The target was a portion of alanine--tRNA ligase from Streptococcus, the enzyme that loads alanine onto its tRNA. The site combined a helical face, the loop leading into it and neighbouring strands.

Target sequence: MKEKAAAAAAGDVFKNVQEANGHRYIASQVSVSDAGALRTFADNWKQKDYSDVLVLVAAIGDKVNVLVASKTKDVHAGNVIKELAPIVDGRGGGKPDMAMAGGSNQAKIQELLDAVAGKL

The starting binder was a nanobody (VHH): EVQLVESGGGLVQPGGSLTLSCAASGSISGFDLMAWYRQAPGKKRELVAGITSSGTAVYMDSVKGRFTISRDNAKNSVYLQMNSLRAEDTAVYYCAAFRMGGEYEEYWGQGTLVTVSS

A model of the two together, with the target as the first chain:
């Protein structure tokens, strides 16, 4: 049951492609049991042309994990993470193509997702 | 700072088996994900199998039922048992480790070549 639910969540994650500042992006909350699983979503995203940028947020326990991945030189994932992380009272960083953050404010997850367009 | 060293690659016939090993220079218990990736010539690097800190294993569809990832925290090692090998499994296989609390960190090995050929 849990394995089927995770597979269905993965398929739904990549459905809603949006656009801002000339970049196609996905910004979604995902249901995962640990932070390691977020990284595997980004790997799956890289295998097909879903979008230029991926932003995923997960509430795990009492924490928030955020992942940003980018296929375009025009969007630096590390910089986007540094702008988004404070929304959830978090910190993070990374490389131009992949960055992550950890935070504590689960009440602000939707605010973080809504802010993505303005950070691209 | 952690170094990852892969071993166990080689030439094998279709239908054969290999076990890949990844030895870490330090404790692996602090990584949120340990994983095997592969890159065939002219292709993008892709996740093959991963194992999280909670012990959950994830596999790409084409290897499910044939490959098994495992880890041994006492030996600071991660393993990939590869059975029923096919020509399309030919690739350089990389061990990777990821830490995601606080600062994002990723570590990669140098890779070990697996060739599946008649």
């Amino acid at each position: 049951m849990k394995e089927k639910a995770a597979a269905a969540a993965a398929g739904d994650v990549f459905k809603n492609v949006q656009e801002a500042n000339g970049h196609r992006y996905i910004a979604s909350q995902v249901s995962v049991s640990d932070a390691g699983a977020l990284r595997t979503f980004a790997d799956n995203w890289k295998q097909k042309d879903y979008s230029d940028v991926l932003v995923l947020v997960a509430a795990i326990g009492d924490k928030v994990n955020v992942l940003v991945a980018s296929k375009t030189k025009d969007v630096h994932a590390g910089n986007v993470i540094k702008e988004l992380a404070p929304i959830v009272d978090g910190r993070g960083g990374g490389k131009p193509d992949m960055a992550m953050a950890g935070g504590s404010n689960q009440a602000k997850i939707q605010e973080l997702l809504d802010a993505v367009a303005g950070k691209l | 700072e952690v170094q990852l060293v892969e071993s166990g690659g080689g030439l094998v016939q279709p239908g054969g088996s290999l076990t890949l090993s990844c030895a870490a220079s330090g404790s692996i218990s602090g990584f949120d994900l340990m994983a095997w990736y592969r890159q065939a010539p002219g292709k993008k690097r892709e996740l093959v199998a991963g194992i999280t800190s909670s012990g959950t294993a994830v596999y790409m569809d084409s290897v499910k039922g044939r490959f098994t990832i495992s880890r041994d925290n006492a030996k600071n090692s991660v393993y990939l048992q590869m059975n029923s090998l096919r020509a399309e499994d030919t690739a350089v296989y990389y061990c990777a480790a990821f830490r995601m609390g606080g600062e994002y960190e990723e570590y990669w090995g140098q890779g070990t070549l697996v060739t599946v050929s008649s």

All structures and outcomes were computed, and none was checked by experiment. Residues are numbered sequentially along each chain, not by an antibody scheme.

In the starting model, the binder's framework met the helix, Y37 hydrogen-bonding to target D43 and L47 resting on target T40 and D43. In CDR1, L33 lay against target R39 and T40, while T52 and S54 of CDR2 hydrogen-bonded to target D34. CDR3 gathered F98, M100 and Y104 around target R39 and reached the strands, where E106 paired with target K95.

The first mutant, F98E, sharply decreased predicted affinity. The CDR3 phenylalanine had packed against target R39, and with glutamate there was no reliable binding pose. An acid beside an arginine looks attractive, but this position probably needed a nonpolar surface against the arginine's side chain.

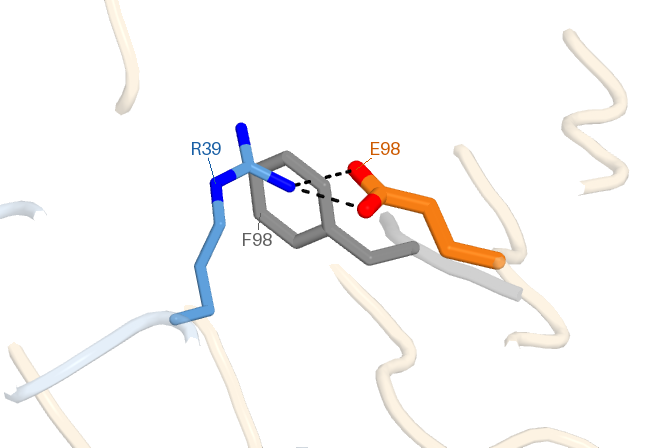
F98E beside target R39, with the old side chain gray, the new one orange and target residues blue. Throughout, dashed lines are the polar contacts of just the one model drawn; the discussion ignores those that don't recur across predictions.

T56Y/M100A/Y104N/E106Q made the modelled interaction much weaker. Binder T56 had only grazed target D34, but M100 had covered target A35, G36, R39 and M100, Y104 had hydrogen-bonded to target R39, and E106 had supplied the salt bridge. The mutant found no convincing placement, plausibly because so much of CDR3's contact surface went at once.

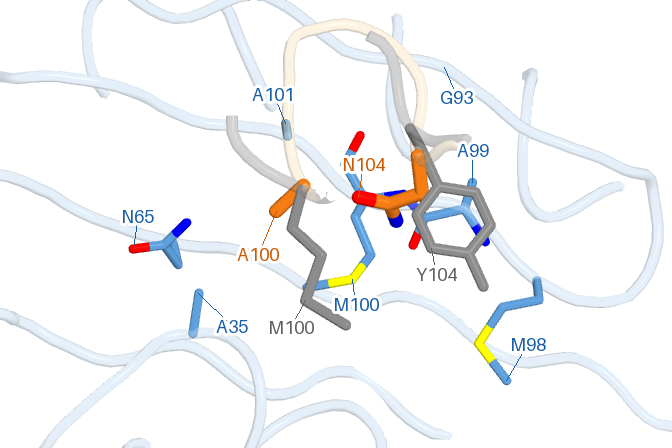
M100A and Y104N laid onto the baseline pose, near target A35, N65, M98 and M100.

The predicted effect of D32N/T52H/S54H/Y104L was strongly negative. Binder D32 had been marginal, near target G36, whereas the other replacements removed the hydroxyls that bonded to target D34 and R39. That loss may explain why no dependable complex emerged.

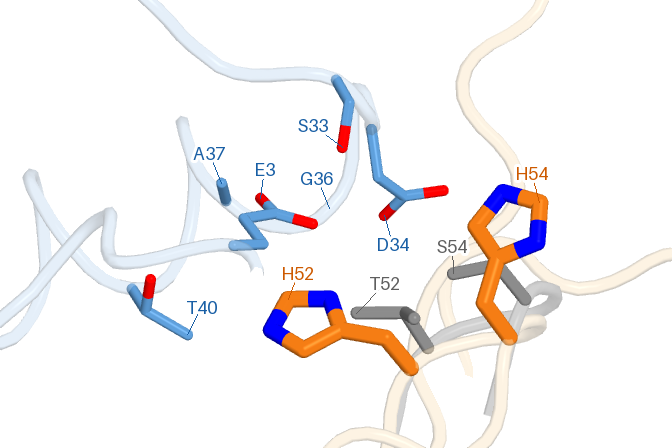
T52H and S54H with target S33, D34, G36 and A37.

G30S left predicted affinity essentially unchanged. Neither residue at this CDR1 position made a lasting target contact, and the starting design remained the baseline.

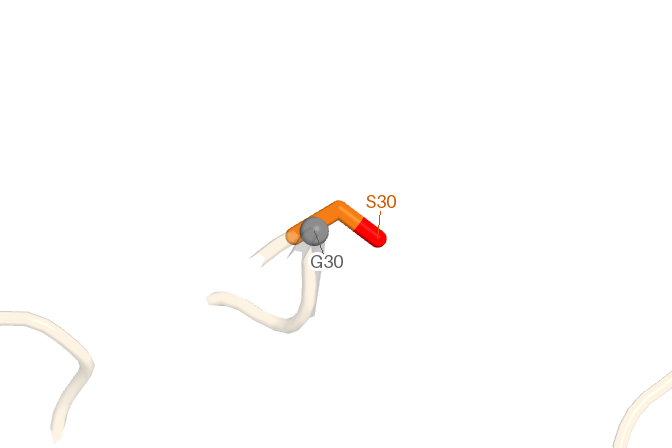
G30S, with no target residue close enough to draw.

With G102S, predicted affinity increased. The CDR3 glycine had only brushed target R91 and G92, while serine packed against R91, so a small side chain apparently found useful surface on the strand. The binder's T52 and M100 stopped packing on target G36, as did E106 on target K95, yet this mutant became the baseline.

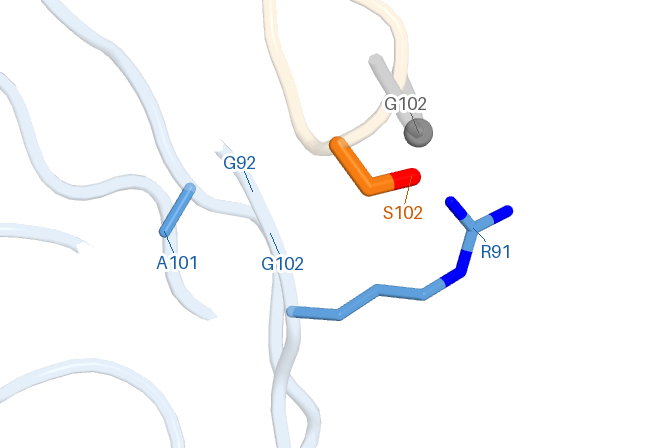
G102S with target R91, G92, A101 and G102.

E103V weakened the modelled interaction. The glutamate had formed a salt bridge with target R91, and valine made no persistent contact. Binder T52 and M100 regained their packing on target G36, which apparently did not make up for the lost charge pair.

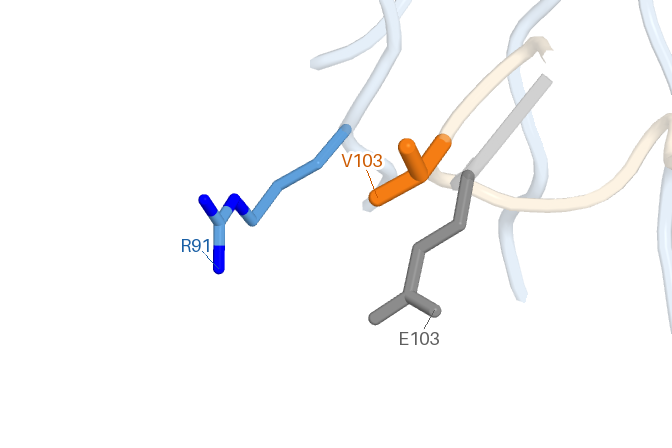
E103V beside target R91.

S102K decreased predicted affinity. Serine's packing on target R91 gave way to glancing contacts with target R91, G92, G93 and G102. A positive charge so near an arginine was probably unfavourable, and the baseline kept its serine.

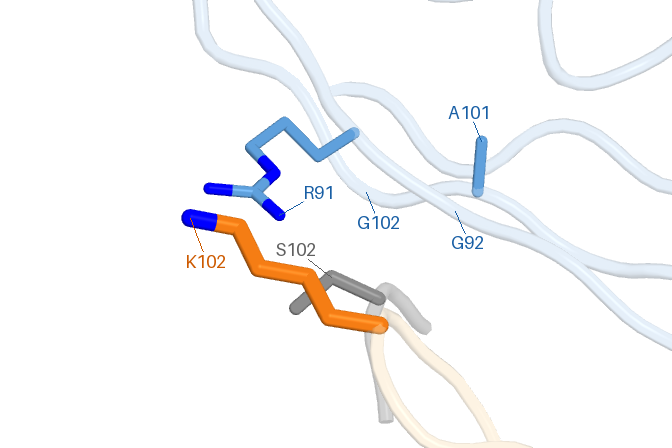
S102K with target R91, G92, A101 and G102.

L33V/F98L/G101P/S102F had a large negative predicted effect. It shortened binder L33 and F98, both of which had leaned on target R39, and put a rigid proline and a bulky ring where CDR3 approached the strands. With no trustworthy pose, lost packing could not be distinguished from a distorted loop.

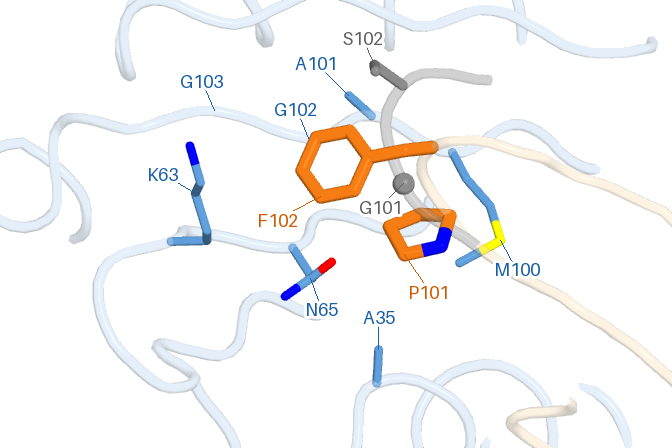
G101P and S102F near target K63, N65, M100, A101 and G102.

Predicted affinity also fell steeply for L33E/S54R/F98Q/Y104I. Polar groups replaced the binder's nonpolar cover over target G36, R39 and T40, and the hydroxyls directed at target D34 and R39 disappeared. Either change could have left the binder without a settled position.

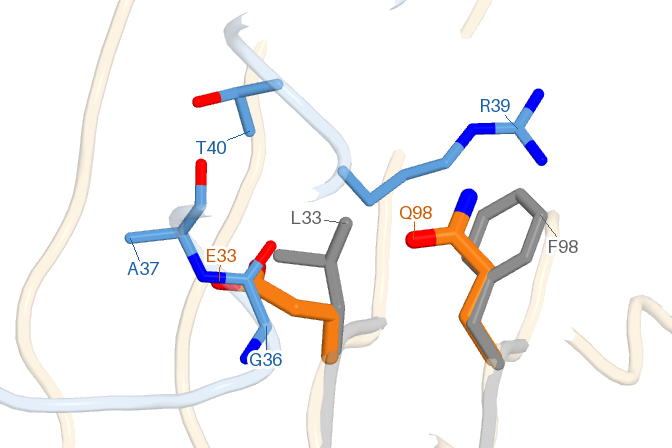
L33E and F98Q laid onto the baseline pose, with target G36, A37, R39 and T40.

T52I/F98E/M100Q/Y104Q gave a far weaker modelled interaction and no credible pose. It changed the CDR3 residues surrounding target R39 and removed the T52 hydrogen bond to target D34. Since F98E had been very damaging alone, the result said little about its companions.

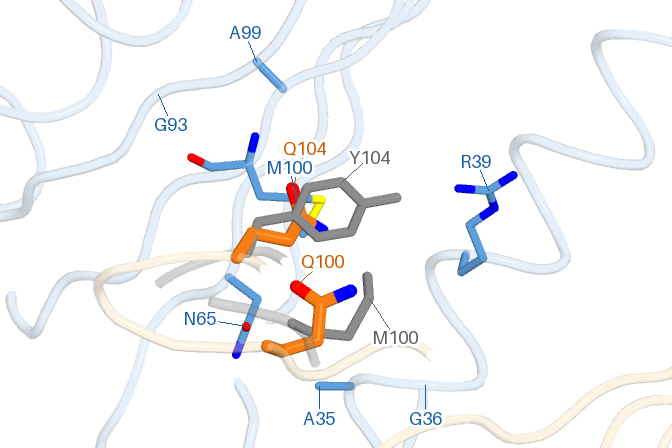
M100Q and Y104Q superimposed on the baseline pose, near target A35, G36, R39 and M100.

For M100L/S102G/E103V, the predicted effect was positive. Leucine kept methionine's contacts with target A35, R39 and M100, and the restored glycine made a backbone hydrogen bond to target R91. Valine again gave up the salt bridge, but binder Y104 gained packing on target G94 and M98, and T52 on target G36. Because E103V alone had hurt and serine had earlier beaten glycine, the loop's residues seemed to act interdependently. All three replacements were carried forward.

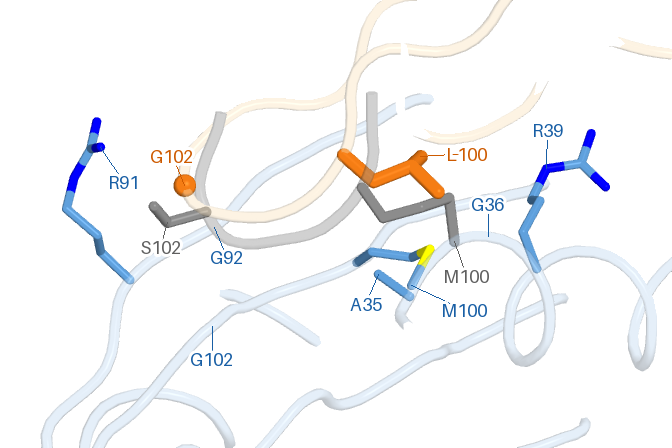
M100L and S102G with target A35, R39, R91 and M100.

V58Y greatly decreased predicted affinity. The CDR2 valine had scarcely reached target T40, and tyrosine packed on both A37 and T40 of the helix, but binder L100 lost its contact with target R39. The large ring may have shifted the binder, gaining local contact at CDR3's expense.

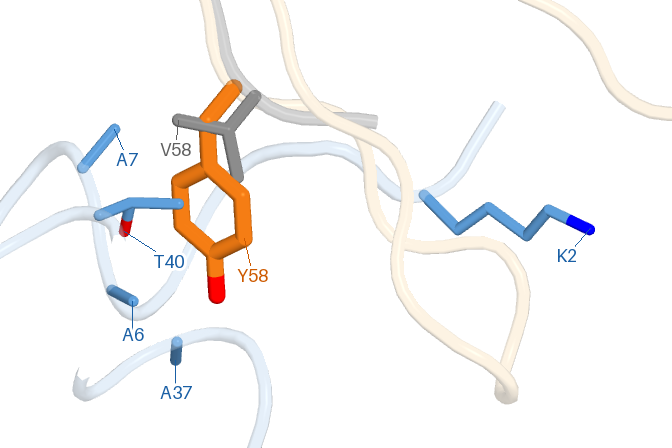
V58Y with target K2, A6, A7, A37 and T40.

The modelled interaction became much weaker with D32L/T52F/V58L/Y59Q, and no clear pose remained. Binder D32, V58 and Y59 had made little or no contact, whereas T52 had hydrogen-bonded to target D34 and fitted against D34, G36 and A37. Phenylalanine in that close space was a likely culprit, though it was not tested alone.

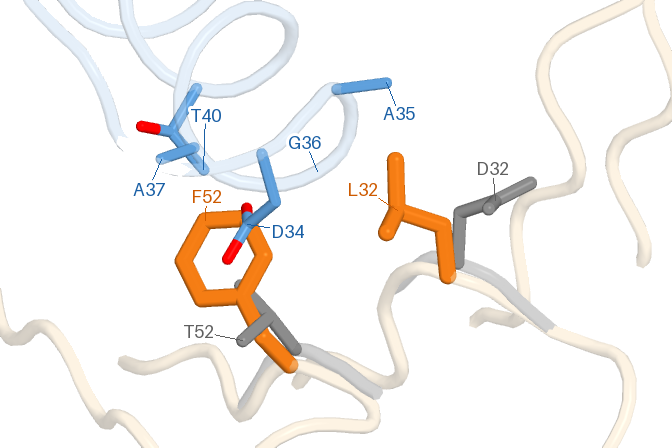
T52F and D32L laid onto the baseline pose, near target D34, G36 and A37.

A57L/V58I/F98M/G101D increased predicted affinity. Where glycine had hardly touched target N65, D101 hydrogen-bonded to it and formed a salt bridge with target K63. I58 reached target A37 and T40 with less bulk than tyrosine, binder M98 preserved the packing on target R39, and position 57 still made no steady contact. Elsewhere, binder T56 gained a hydrogen bond to target S33, while L33 lost its packing on target G36 and R39. The new polar contacts and the fit at position 58 were both plausible contributors, and the whole set entered the baseline.

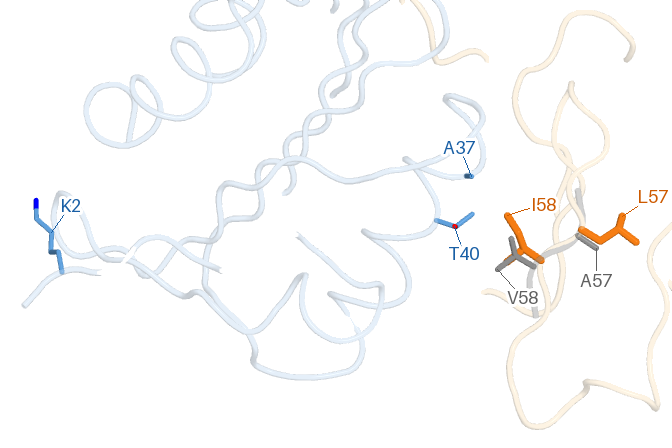
V58I and A57L with target K2, A37 and T40.

The predicted effect of G102L was neutral. Leucine packed on target R91 and G102, which glycine had only skimmed. Binder D101 gained a backbone hydrogen bond with target G102 but lost its salt bridge to target K63. These changes seemingly cancelled, and glycine stayed.

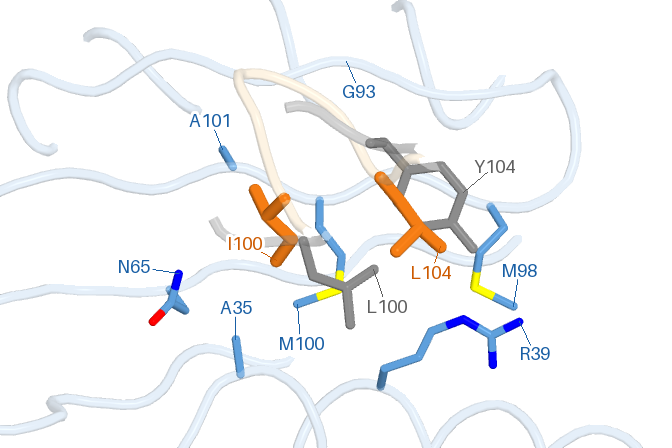
G102L beside target R91 and G102.

S54I/G102D/E106D weakened the modelled interaction severely, leaving the pose uncertain. Isoleucine could not reproduce serine's hydrogen bond to target D34, and the lightly engaged glycine acquired a charge. At position 106, aspartate may have been too short to keep glutamate's salt bridges with target R39 and K95.

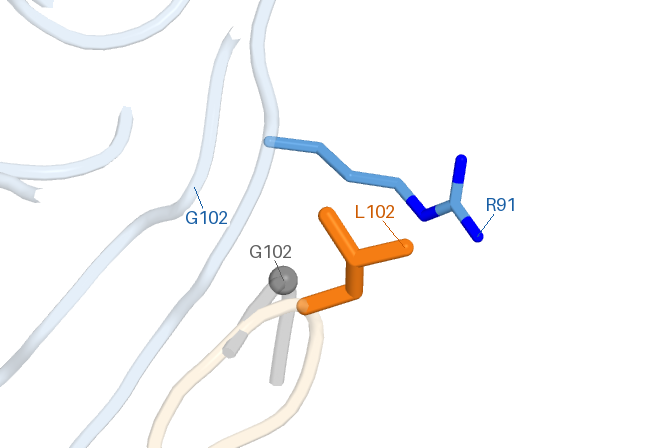
S54I superimposed on the baseline pose, with target S33 and D34.

D101W/Y104L/E106Q brought a large decrease in predicted affinity. It removed the acids paired with target K63, R39 and K95, along with the tyrosine that linked target R39 to the strands. No reliable complex was found, consistent with a reliance on that polar network.

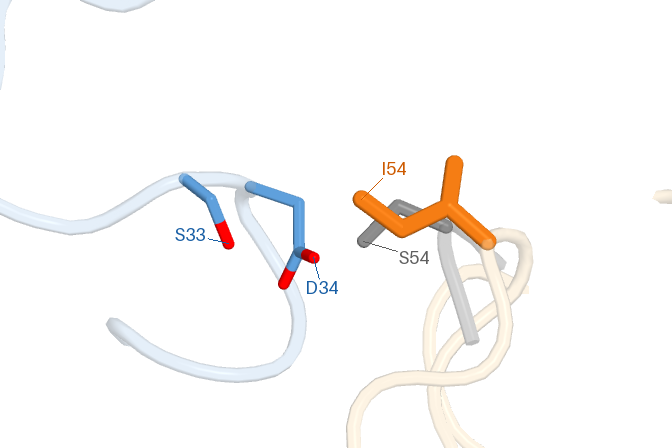
Y104L and L100I laid onto the baseline pose, near target A35, R39, M98 and M100.



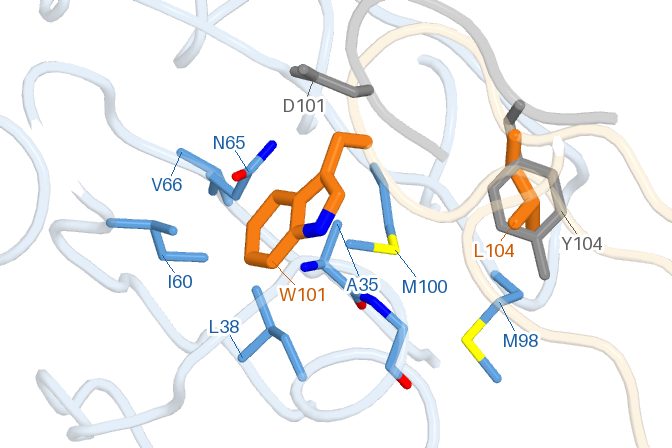
D101W and Y104L laid onto the baseline pose, near target A35, N65, M98 and M100.

One mutant belongs earlier in this order, directly before G102L and against the same baseline: D32G/L33V/L100I/Y104L, whose predicted effect was strongly negative. Binder D32 had been peripheral, but L33 had rested on target T40 and L100 on target A35, R39 and M100. Y104 had hydrogen-bonded to target R39 while lying across target G94, M98, A99 and M100. Reshaping these side chains and losing the tyrosine may together explain the lack of a defined pose.

The best design overall came from A57L/V58I/F98M/G101D and also carried M100L/E103V, with a predicted affinity far above that of the start: EVQLVESGGGLVQPGGSLTLSCAASGSISGFDLMAWYRQAPGKKRELVAGITSSGTLIYMDSVKGRFTISRDNAKNSVYLQMNSLRAEDTAVYYCAAMRLDGVYEEYWGQGTLVTVSS

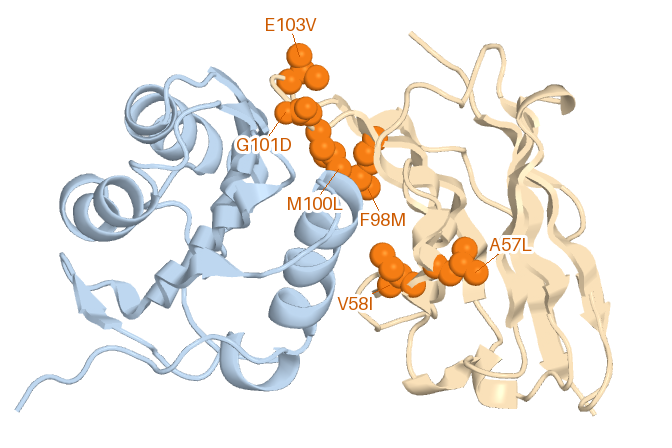
The final complex, with the target pale blue, the binder pale orange and side chains that differ from the start as orange spheres.

The predictions favored a binder that enclosed target R39 with nonpolar side chains, phenylalanine or methionine at 98 and methionine or leucine at 100, beside a tyrosine at 104. They favored acids at 101 and 106, facing target K63 and target R39 and K95 respectively, and small hydroxyl residues at 52, 54 and 56 for target D34 and S33. Binder L33, Y37, L47 and a medium-sized I58 covered the helix, with K44 bonding to the backbone of target K46. The clearest things to avoid were glutamate at 98, tyrosine at 58 and, less severely, lysine at 102, while the cost of losing E103 appeared to depend on its neighbours. Every mutant that replaced binder T52, S54 or Y104 fared far worse, so the predictions favored keeping them, although none was changed on its own.